# Fitting a minibinder to a DUF4365 domain

How do you grip a surface made largely of loops, where long, positively charged side chains sit among prolines and small polar residues? Water already suits much of that surface, so a binder has to offer something better. That is the problem posed by our target, a DUF4365 domain-containing protein from Gemmataceae.

Here is the target: MTPEQQMEQFSLAYVRAVAAAAGVNVARPEVDSDSVDLMFSLKSVRDRLQSPILQAQIKCTAKKIPAGIKPLRFELKLKNYTELIGPRLIPKILIVVCVPPKPANWLTQDEKSLALMHCGYFVSLANRPDTPNERSVTVRLPRENLFSVAKLRALLEPGGLE

And here is our starting minibinder, 83 residues long: MRLDLGNGYYAEVEIKAKRDENGNIKYFVVRARDVWIADGEEVEDEFENHYYSVENMLDFLLDSYGSPEAAKLILRRAEELLQ

All structures and outcomes here are model predictions, and experiments might tell a different story.

At the start, the binder's third and fourth strands make most of the interface, while its first helix reaches the target's P129 and R140. Each round changes the best design so far and is judged against it.

## Round 1: N49T + Y52R + D63K

We begin with N49T + Y52R + D63K, and the predicted verdict is detrimental. Beforehand, the binder's N49, on strand 4, hydrogen-bonds to the backbone of target T138. Its loop residue Y52 lies against target D130, T131 and P132, and its D63, on helix 1, forms a salt bridge with target R140.

The variant cannot be placed reliably, so its contacts are unknown. A lysine facing an arginine could be repelled, but any of these changes might be responsible. We keep the starting design.

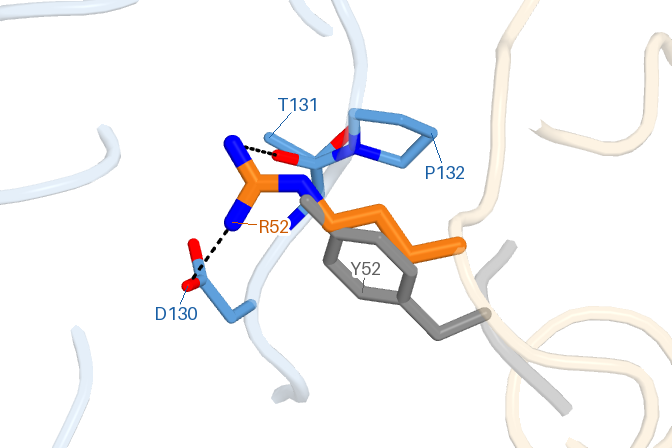
Y52R beside target D130, T131 and P132, with the old side chain gray, the new one orange and target residues blue. Here and below, any dashes link polar atoms that lie close in one sampled model; the discussion ignores those that don't recur across predictions.

## Round 2: N7K + H50M

With N7K + H50M, the binder is predicted to hold the target more tightly. Position 7, in a binder loop, makes no lasting contact either way. On strand 4, M50 does what histidine did, hydrogen-bonding through the backbone to target T131 and N133 and resting against P132 and N133.

Around target R73, binder Y65 gains a hydrogen bond, while D34 loses its packing and D45 its salt bridge. Flexible methionine may settle better against the proline, but the contacts don't clearly explain the gain. Both changes go forward.

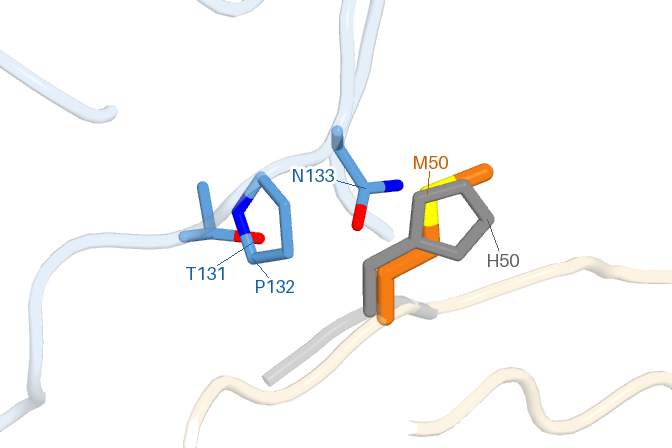
H50M with target T131, P132 and N133.

## Round 3: W36R + N49S + Y52K

W36R + N49S + Y52K is worth a look, because it severely impairs predicted binding. We remove the strand 3 tryptophan that covers target P66, the asparagine bonded to target T138, and the tyrosine lying along target D130 to P132.

No dependable pose emerges. Aromatic rings pack well on prolines, so trading them for positive charges near an already basic surface is a plausible cause. We discard the variant.

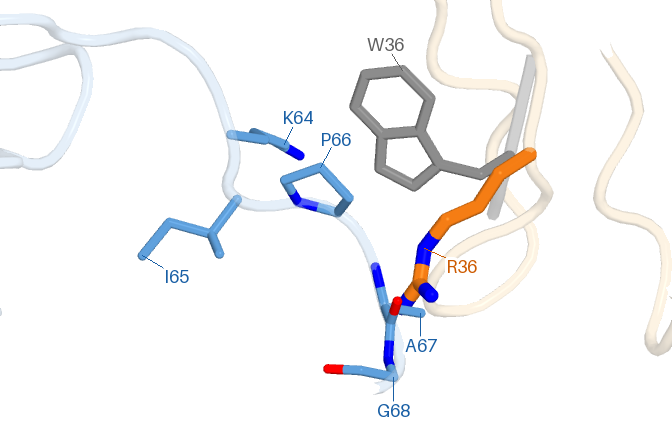
W36R, laid onto the earlier design's pose, with target K64, I65, P66, A67 and G68.

## Round 4: A38V + D45E

We try A38V + D45E, and modelled binding holds about steady. On strand 3, valine touches target K64 as alanine did. On strand 4, glutamate keeps aspartate's salt bridge to target K63, though not its packing there. Similar chemistry seems to give a similar result, and neither change is kept.

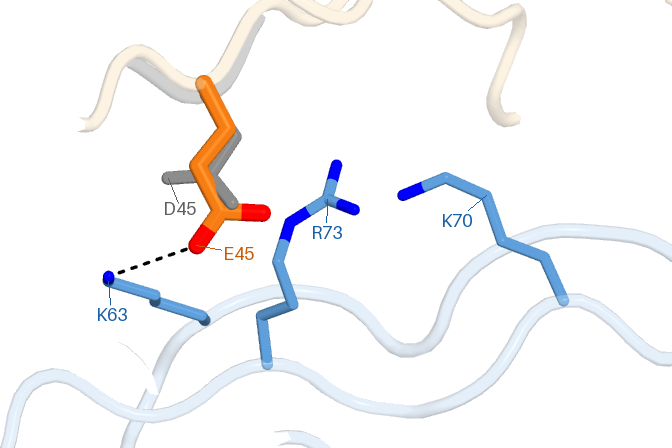
D45E with target K63, K70 and R73.

## Round 5: W36Y + D39N + F47K

For W36Y + D39N + F47K, the computed verdict is strongly detrimental. In the best design so far, W36 sits on target P66, the binder's loop residue D39 only grazes target K64, and its F47, on strand 4, lies against target R73 and T138.

The variant's position is too uncertain to read contacts from. F47K is a natural suspect, since it replaces a ring beside an arginine with a like charge, but it isn't tested alone. We keep none of these changes.

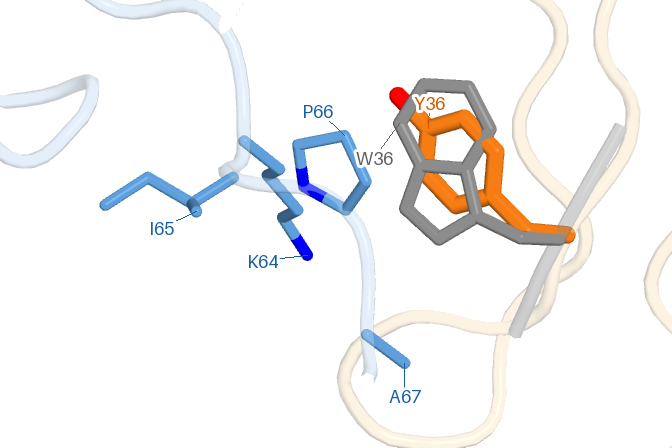
W36Y, laid onto the earlier design's pose, with target K64, I65, P66 and A67.

## Round 6: N49V + Y52W

With N49V + Y52W, the binder is expected to bind far less tightly. Valine has no polar side-chain group to offer the backbone of target T138, and tryptophan brings a larger ring to the spot beside target D130, T131 and P132. Either could disturb the fit, and without a trustworthy pose we cannot see which. We set the pair aside.

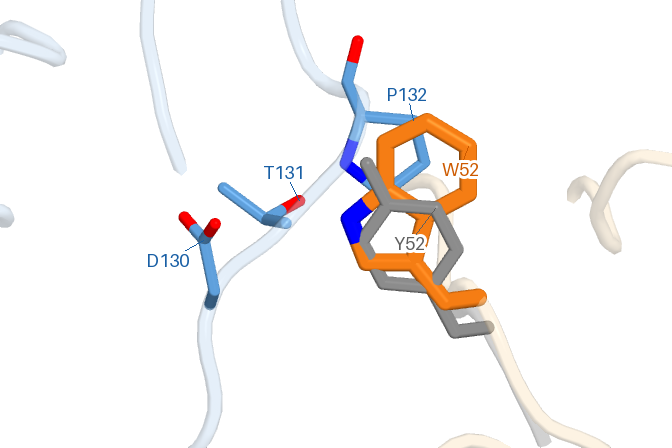
Y52W with target D130, T131 and P132.

## Round 7: D45E + Y52W

D45E + Y52W deserves a look, because it improves predicted binding. Binder E45 keeps the salt bridge to target K63, and W52 covers target T131 and P132 but no longer D130. Binder F60 also loses touch with target R140.

These contacts don't account for the gain, but both changes go forward. Notice that tryptophan is tolerated here, which points to N49V as the likelier problem in round 6.

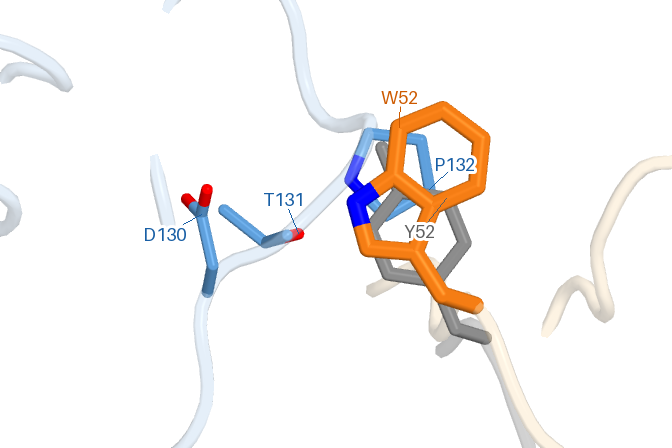
Y52W alongside target D130, T131 and P132.

## Round 8: N49S + W52H + F60I

We try N49S + W52H + F60I, and modelled binding drops sharply. No convincing pose is found. The binder's F60, on helix 1, has no stable contact to lose, so suspicion falls on the other changes. Serine may be too short to reach the backbone of target T138, and histidine offers target T131 and P132 less surface than tryptophan. Nothing is kept.

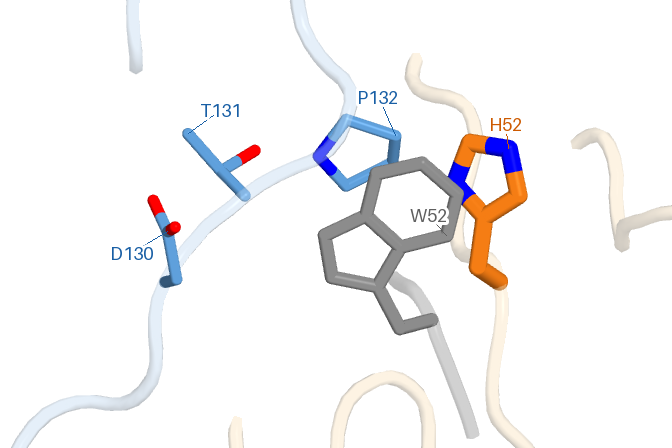
W52H with target D130, T131 and P132.

## Round 9: E48R + N49D

On E48R + N49D, the predicted verdict is unfavorable. The binder's E48, on strand 4, has a backbone hydrogen bond to target N133, whereas arginine only brushes that residue. Binder D49 retains asparagine's contacts and adds hydrogen bonds to target N133 and T138, and F60 returns to target R140.

So added contacts need not help. Perhaps arginine shifts the strand, or stripping water from aspartate costs more than its bonds repay. We drop both changes.

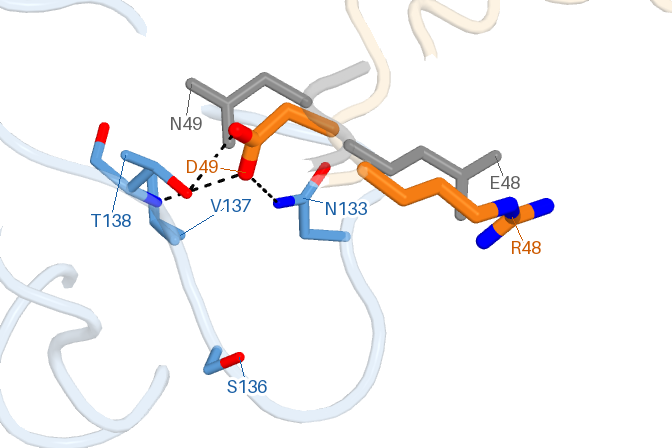
N49D and E48R with target N133, S136, V137 and T138.

## Round 10: E48I + N49S + S64A

With E48I + N49S + S64A, predicted binding is much weaker. Beforehand, binder E48 and N49 bond to target N133 and T138, while S64, on helix 1, just skims target R73 and R140. Afterward, there is no reliable arrangement to inspect.

Every variant that replaces N49 has now lost ground. That suggests its amide matters, although other changes always accompany it. The best design so far stands.

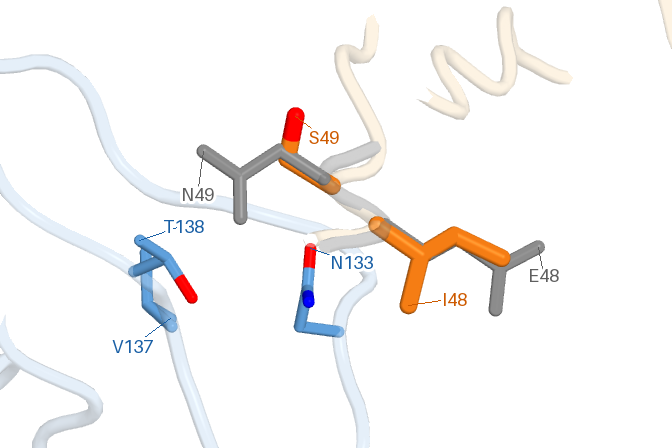
N49S and E48I, laid onto the earlier design's pose, with target N133, V137 and T138.

## Round 11: A38V + N56E

A38V + N56E merits attention, because it impairs computed binding. Valine reaches target K64, which alanine does not steadily touch in this design. On helix 1, glutamate rests against target P129 as asparagine did.

Elsewhere, binder F60 regains target R140, but W36 loses its packing on target K70 and Y65 its hydrogen bond to target R73. The larger side chains may nudge the binder out of position. Neither stays.

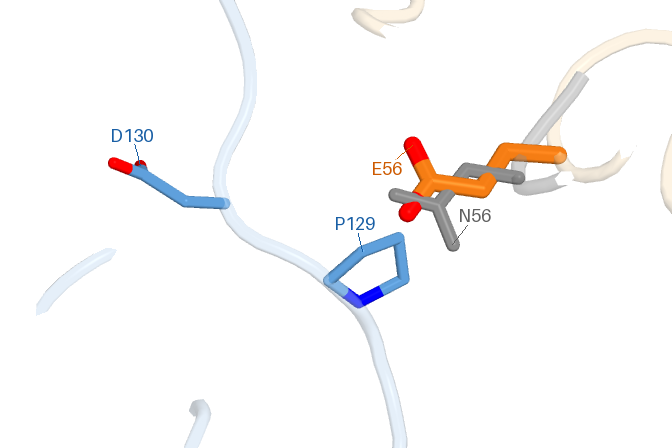
N56E with target P129 and D130.

## Round 12: D34E + M50Y + R77E

We try D34E + M50Y + R77E, and predicted binding hardly moves. On strand 3, E34 preserves aspartate's salt bridges to target K70 and R73. Binder Y50 preserves methionine's contacts with target T131, P132 and N133, and position 77, on helix 2, makes no steady contact either way.

Target R73 trades its hydrogen bond from binder Y65 to S64, and binder Y9 picks up target P71. The interface seems roughly equivalent, and we leave these changes behind.

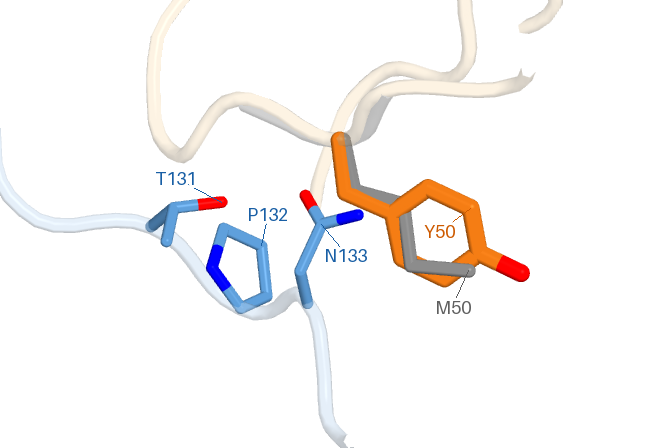
M50Y with target T131, P132 and N133.

## Round 13: W36F + W52Y + N56D

For W36F + W52Y + N56D, the computed verdict is beneficial. Binder F36 still covers target P66 and K70, the restored Y52 regains target D130, and D56 stays against target P129.

Now look at binder I37, which gains packing and a backbone-to-backbone hydrogen bond with target A67. The smaller ring next door may let the chains approach more closely, though we cannot credit any change alone. Binder S64 also bonds to target R73. All three changes go forward.

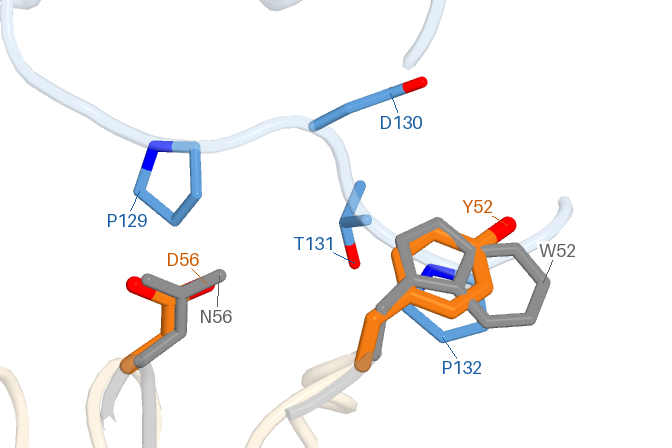
W52Y and N56D with target P129, D130, T131 and P132.

## Round 14: E44I + D56E

With E44I + D56E, the binder is predicted to hold on far less tightly. Position 44, on strand 4, has no persistent contact before or after. Binder E56 keeps target P129 and adds a salt bridge to R128, while binder E45 bridges to target R73 and F60 meets target R140.

However, binder D34 and F36 both let go of target K70. The longer acid may pull the binder away from that lysine, or E44I may affect the binder itself. We reject the pair.

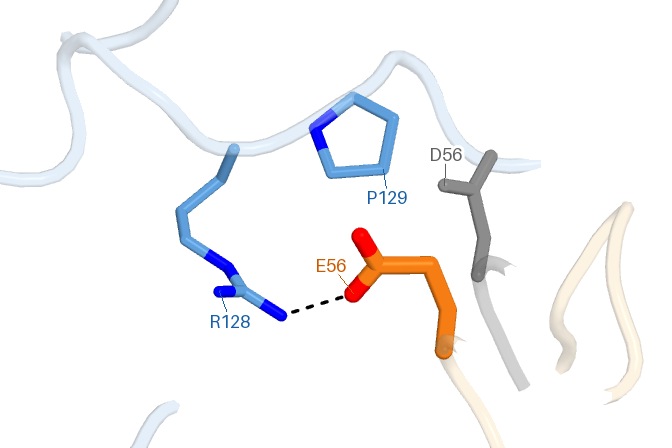
D56E with target R128 and P129.

## Round 15: F36W + Y52W

F36W + Y52W is worth examining, because it weakens modelled binding. Binder W36 keeps target P66 and K70, but W52 gives up target D130. Binder I37 no longer leans on target A67, and E41 loses its salt bridge to target K64.

Y52W was part of a gain in round 7, so either its effect depends on context or the bulk at 36 is responsible. We keep the smaller rings.

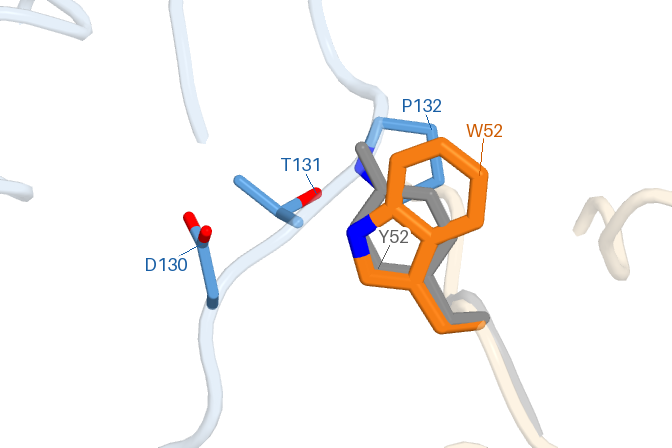
Y52W next to target D130, T131 and P132.

## Round 16: F36W + A38V

We try F36W + A38V, and predicted binding falls steeply. Tryptophan adds target A67 to phenylalanine's contacts, while valine only grazes target K64, I65 and A67, where alanine sat against K64. Between them, binder I37 loses both its packing and its backbone hydrogen bond with target A67. Extra bulk on either side probably holds the backbones apart, and we keep neither change.

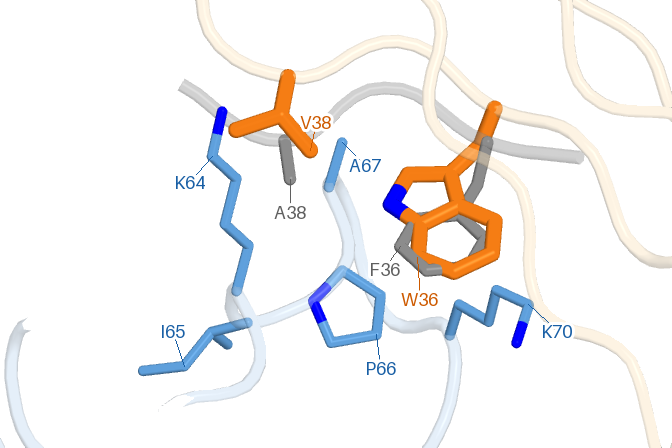
F36W and A38V with target K64, I65, P66, A67 and K70.

## What this target wants

The best design overall comes from round 13 and is predicted to bind far better than the start, with a confidently modelled interface. It carries N7K + W36F + D45E + H50M + N56D.

Its sequence is: MRLDLGKGYYAEVEIKAKRDENGNIKYFVVRARDVFIADGEEVEEEFENMYYSVEDMLDFLLDSYGSPEAAKLILRRAEELLQ

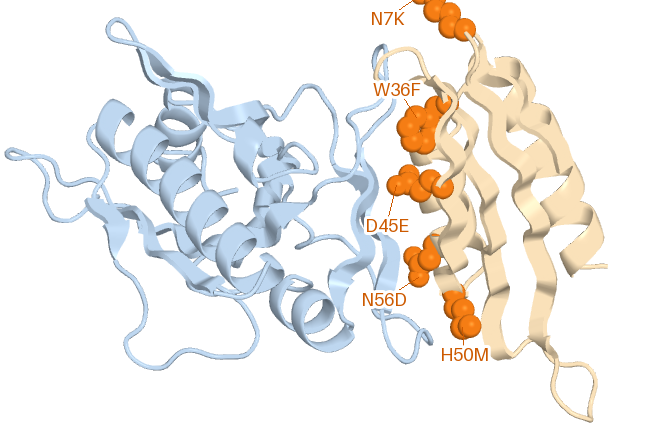
The whole final complex, with the target pale blue, the binder pale orange and side chains that differ from the start as orange spheres.

The predictions favor a binder that covers prolines with rings, meets basic residues with acids, and gets close enough for backbone hydrogen bonds. For packing, that means binder F36 on target P66 and K70, F47 on target R73 and T138, and tyrosine, or in some settings tryptophan, at 52 on target P132. Methionine or tyrosine appears to serve at binder position 50.

For polar contacts, they favor acids at binder positions 34, 41 and 45, facing target K70 and R73, K64, and K63 respectively. They also favor keeping binder N49 against the backbone of target T138, E48 by target N133, and a short residue such as aspartate at 56.

The changes to avoid, judging from combinations, are replacing the binder's N49, swapping its interface rings for positive charges, putting glutamate at 56, and crowding I37 with larger neighbors at 36 and 38.